Reading a minibinder's interface with ribosomal protein bS6

The surface this minibinder covers is a face of beta strands, where hydrophobic side chains lie among charged ones, together with the loops at its edge. It belongs to bS6, a protein of the small ribosomal subunit from Pseudomonadota. All structures and binding changes here come from a model's prediction of each variant's interface, not from measurement.

Target sequence: MPLYEHIFLARQDLTSQQVDELTAQFKGVIEAGGGTVSKAEYWGVKTLAYRIKKNRKAHFTLFNIDAPAPAVAEMERQMGLSEDVMRSLTIRVDALEDSPSVMMMKRDRDERRGDRRRDRDGFGEEAETVEDNA

Starting binder, the first running best: GGPYRKLLKEFSEEELVRRLESAKSDKELEDAAVEIVHEMKRKVPELRRFITENLAGEFVALLASETFEDAKEGVIEALREFMEKVRRAAAQ

This is the structural model for those sequences.
Amino acid sequence: MPLYEHIFLARQDLTSQQVDELTAQFKGVIEAGGGTVSKAEYWGVKTLAYRIKKNRKAHFTLFNIDAPAPAVAEMERQMGLSEDVMRSLTIRVDALEDSPSVMMMKRDRDERRGDRRRDRDGFGEEAETVEDNA
Amino acid sequence: GGPYRKLLKEFSEEELVRRLESAKSDKELEDAAVEIVHEMKRKVPELRRFITENLAGEFVALLASETFEDAKEGVIEALREFMEKVRRAAAQ
């Protein structure tokens, strides 16, 4: 079956429990279509470069998906109807990464310092995954 | 920097920008962005997580911009910033 990475953004005012519920909902759609979500990795609330419907931040979640294309298309269709999902992106991949992302490891470390210092830019400055020494 | 230099060898920023610039709709822009990420991960598998976190994550947010013009401009800028980050990493 095809392999996908999928990232979806949920509106900033959701609680982490509500994000967990969205995650379970969409994982269920993939499973109903005969697929598997082998990893559902919550990246936390991150600052957006542009505002989306007046939101400056969003909850980011990554799925690793092993599923037939129609199952992914159905999940995307249902995400488009959700008032809580702001955007998603699905990327076909040749292999899935099961280990935690640097985003998860960096978030865990930085939560001790407060949101303003660690999360102001979002993605642009975190090159730690491959060669970060400091 | 071996894998970062490999990415610079395999991908021309100018050519990638032209692919994004040629998009005429939200769907075409999204498809081009997705293909770029896919090709990079295929050619430089050592950087798959780096590409996901530093390019794909930015792309998803910028594709949600209010207008096609803002989405296109944002996606192109995100690609340029990513390529600059790769160049800096390759020089280390």
């Amino acid at each position: 079956m095809p392999l996908y990475e999928h990232i979806f953004l949920a509106r900033q005012d959701l609680t982490s429990q509500q994000v967990d519920e969205l995650t379970a909902q969409f994982k269920g759609v993939i499973e109903a279509g005969g697929g598997t979500v082998s990893k559902a990795e919550y990246w936390g609330v991150k600052t957006l470069a542009y505002r989306i419907k007046k939101n400056r931040k969003a909850h980011f979640t990554l799925f690793n998906i092993d599923a037939p294309a129609p199952a992914v298309a159905e999940m995307e269709r249902q995400m488009g109807l959700s008032e809580d999902v702001m955007r998603s992106l699905t990327i076909r991949v040749d292999a899935l990464e099961d280990s935690p992302s640097v985003m998860m490891m960096k978030r865990d470390r930085d939560e001790r310092r407060g949101d303003r210092r660690r999360d102001r830019d979002g993605f642009g400055e975190e090159a730690e995954t491959v060669e970060d020494n400091a | 920097g071996g894998p970062y230099r490999k990415l610079l060898k395999e991908f021309s920023e100018e050519e990638l920008v032209r692919r994004l610039e040629s998009a005429k709709s939200d769907k075409e822009l999204e498809d081009a962005a997705v293909e770029i990420v896919h090709e990079m991960k295929r050619k430089v598998p050592e950087l798959r997580r780096f590409i996901t976190e530093n390019l794909a994550g930015e792309f998803v947010a910028l594709l949600a911009s209010e207008t096609f013009e803002d989405a296109k401009e944002g996606v192109i800028e995100a690609l340029r910033e990513f390529m600059e980050k790769v160049r800096r990493a390759a020089a280390q």

Is the predicted effect of V37K+R49Q on affinity positive, negative or null? Strongly negative. Binder V37 rests on target I91, while binder R49 hydrogen bonds to the target backbone at S99 and P100. The edits put a charge at a hydrophobic contact and shorten a polar side chain. Either could be responsible, since the mutant cannot be placed reliably on the target.

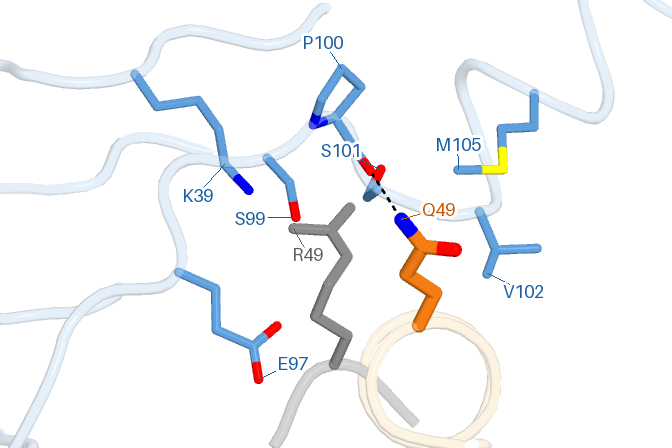
R49Q near target E97, S99 and P100, with the old side chain gray, the new one orange and target residues blue. The close-ups each come from a single predicted structure, whose polar contacts are dashed; the text follows the consensus of the predictions, so the two can differ.

What is E30K+E58R expected to do to binding? Diminish it greatly. Binder E30, on helix 3, forms a salt bridge with target R87. Lysine still touches target L89 but loses the bridge, and the binder shifts. Binder position 58 has no stable contact either way, so charge reversal beside R87 is the likelier cause, though it is not tested alone.

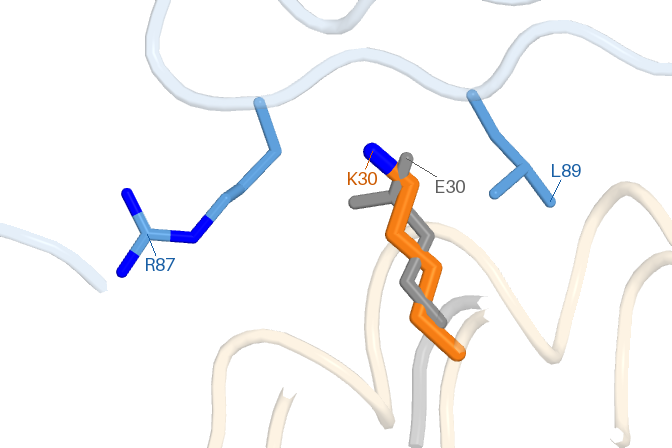
E30K with target R87 and L89.

Is L63W a favorable change for binding? No, it is predicted to be very unfavorable. Binder L63, on helix 4, lies against target L89 and makes a backbone hydrogen bond to target R87. Tryptophan touches both, but that bond disappears and the binder moves, suggesting that the large ring does not fit the original arrangement.

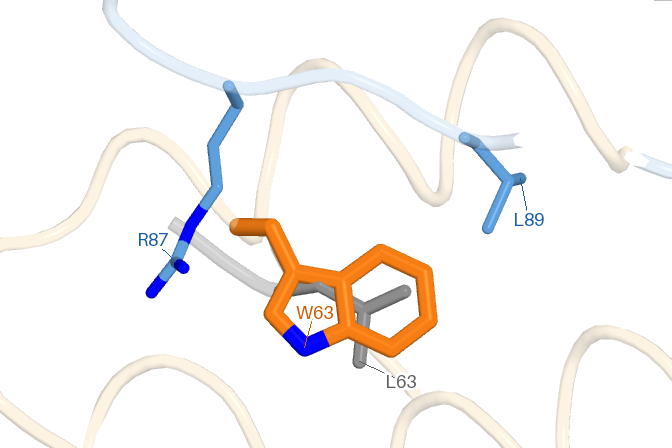
L63W with target R87 and L89.

If only mutants that improve binding are kept, does V60L qualify? It does not; predicted binding falls steeply. Binder V60, on helix 4, nestles among target I7, L9, R87, S88 and L89. Leucine is also hydrophobic, yet leaves no dependable bound arrangement. The site probably suits the short, branched shape of valine and has little room to spare.

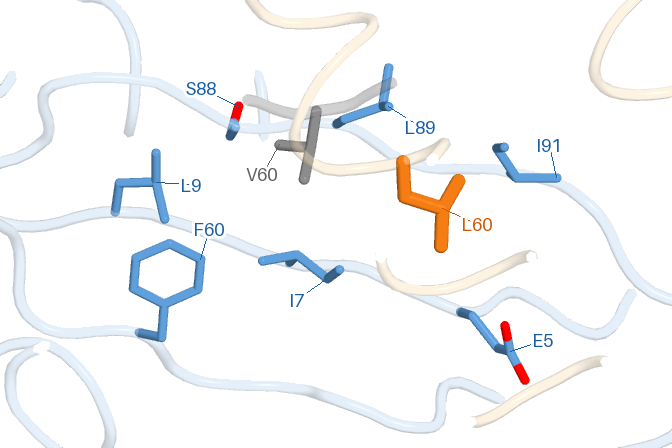
V60L with target I7, L9 and L89.

Would you agree that V34Y+K41L binds better than the running best? No, it is modelled as far worse. On helix 3, binder V34 covers target L89 and I91, and binder K41 pairs with target E5. The mutant's placement is uncertain. Crowding by tyrosine, loss of the salt bridge, or both could account for that.

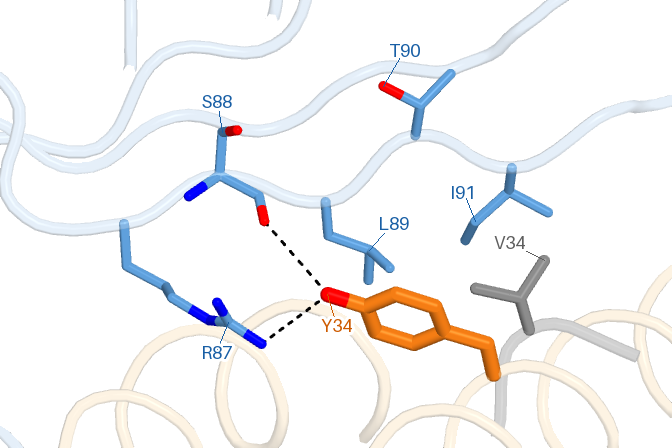
V34Y with target L89, T90 and I91.

Does V37Y move predicted affinity up, down or not at all? Far down. Tyrosine preserves the binder's contact with target I91 and adds a hydrogen bond to target E5, but the binder is displaced. Accommodating the ring apparently costs more than the new bond returns.

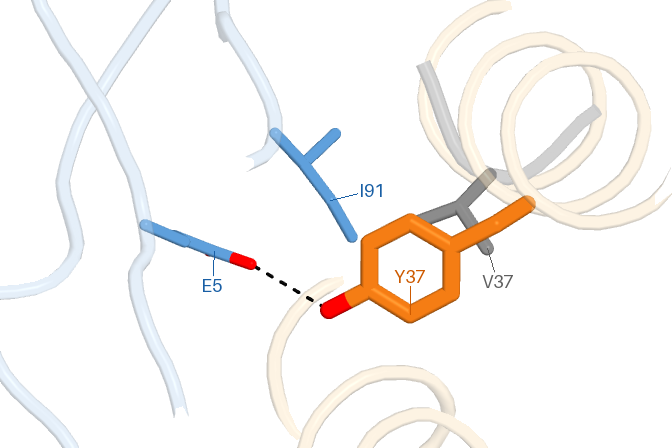
V37Y with target E5 and I91.

What effect on binding is expected from N54K? It enhances predicted binding, and this mutant becomes the running best. Neither asparagine nor lysine at this helix 4 position holds a lasting target contact, so the benefit seems indirect. As the binder resettles, its D26 and R49 form salt bridges with target R87 and E41 respectively, and its A61 meets target F60. Binder R49 gives up its bonds to the target backbone at S99 and P100.

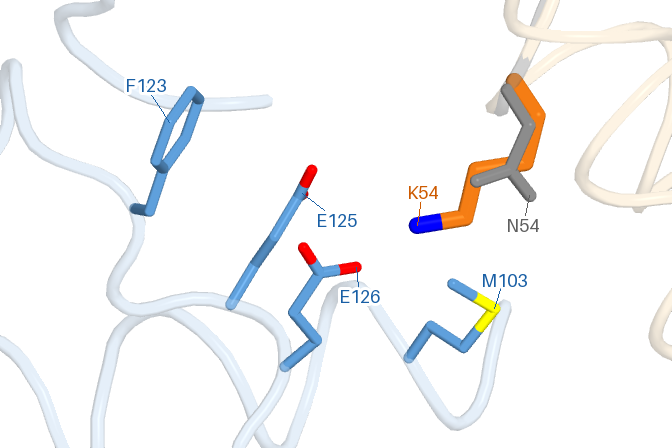
N54K with target M103, F123, E125 and E126.

Does L63Y+E66D favor binding? No, the prediction is strongly unfavorable. Binder Y63 still contacts target R87 and L89, but shortening binder loop residue E66 removes its salt bridge to target R56. The binder shifts, also losing the bridges gained with N54K. Added bulk and reduced reach are both plausible causes, and this pair cannot separate them.

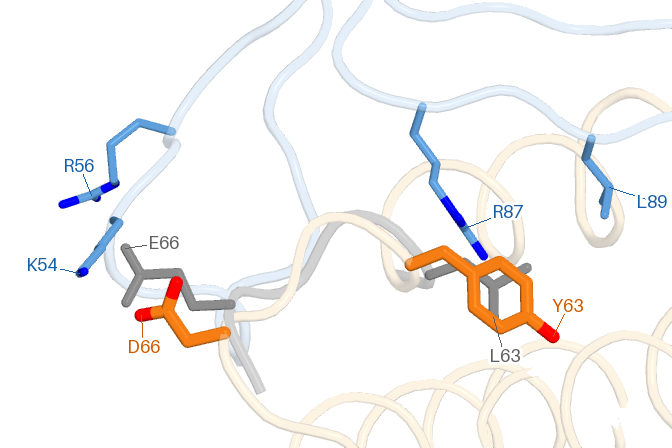
L63Y+E66D with target K54, R56, R87 and L89.

With stronger binding as the requirement, does E53D+E81L pass? No, computed binding goes down. Binder E53 lies against target W43 and M103 and hydrogen bonds to target S101. Aspartate keeps M103 and bonds to the backbone of target V102, but loses W43 and S101, perhaps for lack of reach. E81L also removes a faint contact with target Y50 and may share responsibility.

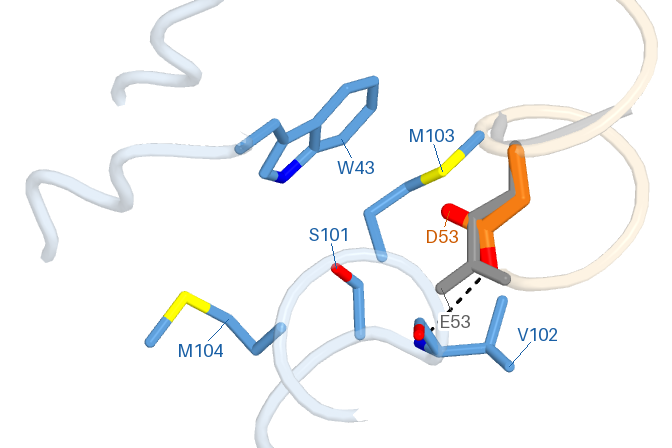
E53D with target W43, S101, V102 and M103.

Is it fair to call E30Q+A56L a better binder than the running best? No, it is predicted to be much worse. Binder Q30 offers target R87 a hydrogen bond in place of a salt bridge. Binder A56 only grazes target I7, L89 and I91, whereas leucine presses on I7. The binder changes position, possibly through the lost charge, the extra volume or both.

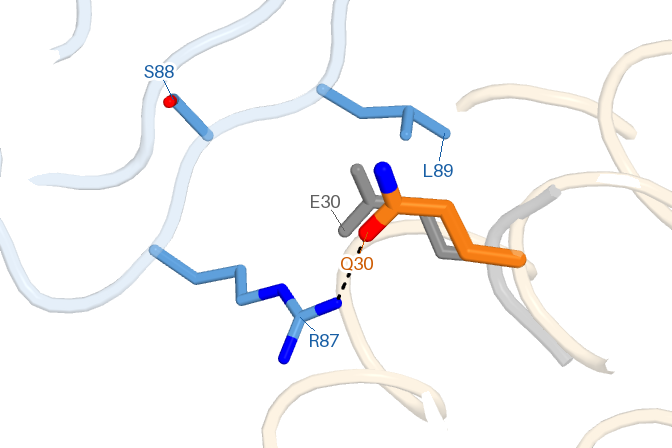
E30Q with target R87, S88 and L89.

Is the modelled effect of E66Y positive, negative or null? Roughly null, so the edit is not kept. The binder's loop exchanges a salt bridge with target R56 for packing against the same arginine. Aromatic rings can sit favorably against arginine, which may offset the lost charge pair.

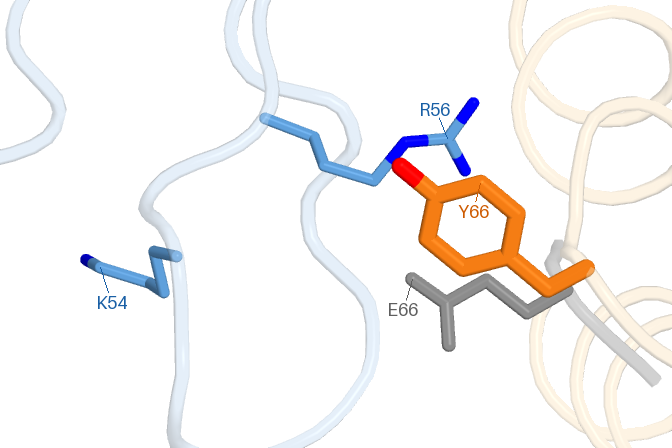
E66Y with target K54 and R56.

How is G57A expected to affect binding? Hardly at all, and glycine stays. At this helix 4 position, both binder residues only brush target I7, W43 and F60. There appears to be room for a methyl group, but it adds no substantial packing.

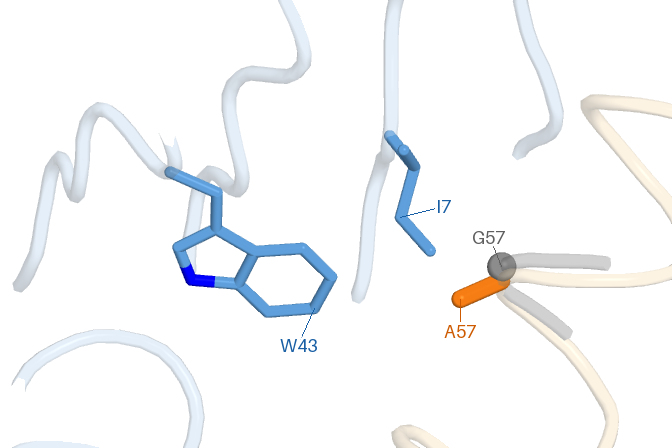
G57A with target I7 and W43.

Is V34A+R48S favorable for binding? Yes, it is predicted to be favorable, and both edits join N54K in the running best. Binder A34 has only light contact with target L89 and I91, where valine packs closely, and binder S48 loses arginine's salt bridge to target E97. These losses do not explain the gain. New packing elsewhere may contribute, with binder K41, T52 and E58 meeting target V93, E5 and F123 respectively. Neither edit can be credited alone.

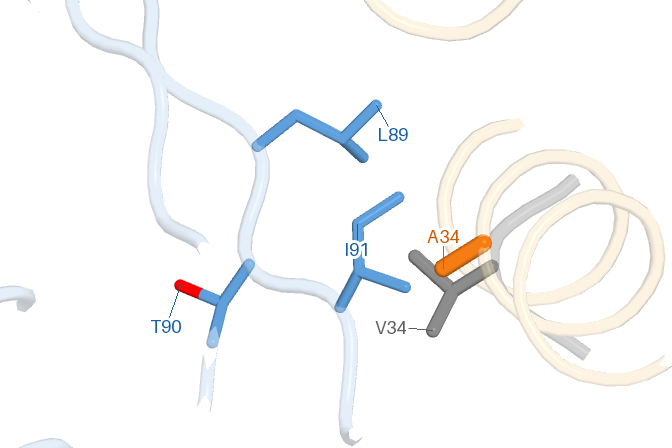
V34A with target L89, T90 and I91.

Does L62H qualify as an improvement? No, predicted binding is flat, and leucine is retained. Binder L62 leans on target Y50, while histidine leans on neighboring target A49. One loop contact seems to substitute for the other, although binder E58 loses its contact with target F123.

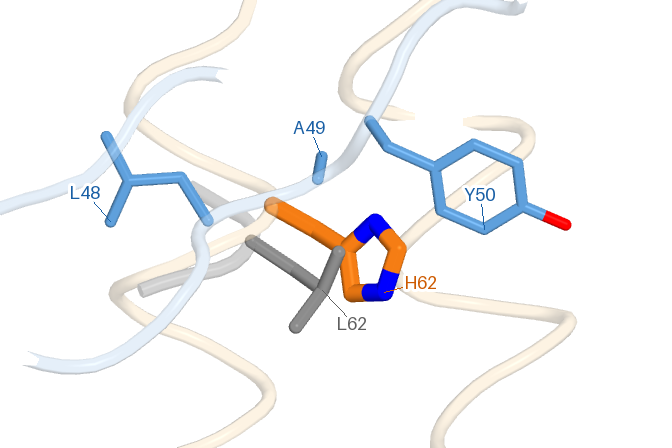
L62H with target L48, A49 and Y50.

Does the claim that V60W+E81Y outperforms the running best hold? No, its computed binding is far worse, with no convincing placement on the target. Binder E81, on helix 5, rests on target F123 before the edit, and changing it may matter. The stronger suspect is tryptophan in the site around target I7, L9 and L89, where even leucine is poorly tolerated.

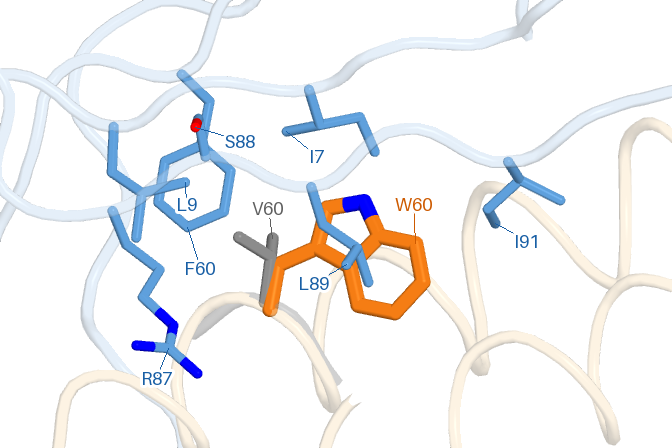
V60W with target I7, L9, F60 and L89.

Does F82Y raise predicted affinity, lower it or leave it alone? It leaves it about level and is not carried forward. Either ring on binder helix 5 lies against target F123. Nearby contacts rearrange, but the preserved aromatic packing suggests that the hydroxyl matters little.

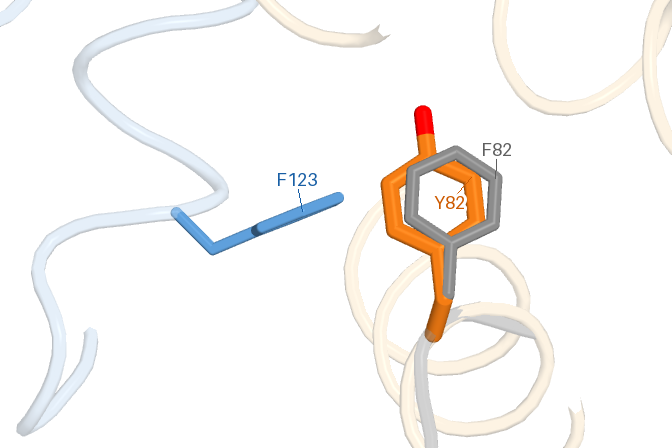
F82Y with target F123, the old binder overlaid on the new pose.

The best design overall is V34A+R48S+N54K, with a confidently modelled interface and far better predicted binding than the start.

Final sequence: GGPYRKLLKEFSEEELVRRLESAKSDKELEDAAAEIVHEMKRKVPELSRFITEKLAGEFVALLASETFEDAKEGVIEALREFMEKVRRAAAQ

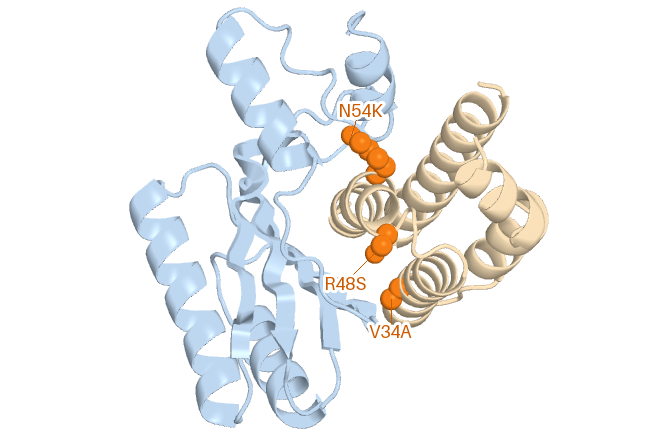
The final complex, with the target pale blue, the binder pale orange and the side chains changed by V34A+R48S+N54K as orange spheres.

The predictions favor compact hydrophobic side chains over the target's strands: binder V60 among target I7, L9 and L89, binder V37 on target I91, and binder L63 on target L89. Around them, the best model has binder D26 and E30 facing target R87, binder K41 and R42 facing target E5 and D94, and binder E53 reaching target W43 and S101. The predictions also favor lysine at binder position 54, and alanine at 34 together with serine at 48, though direct contacts explain neither preference.

Binder positions 57, 62, 66 and 82 accept the single edits tried without predicted gain. The clearest thing to avoid is extra bulk at 37, 60 or 63. On the less certain evidence of paired edits, the predictions also argue against removing the negative charge at 30 or shortening the glutamate at 53.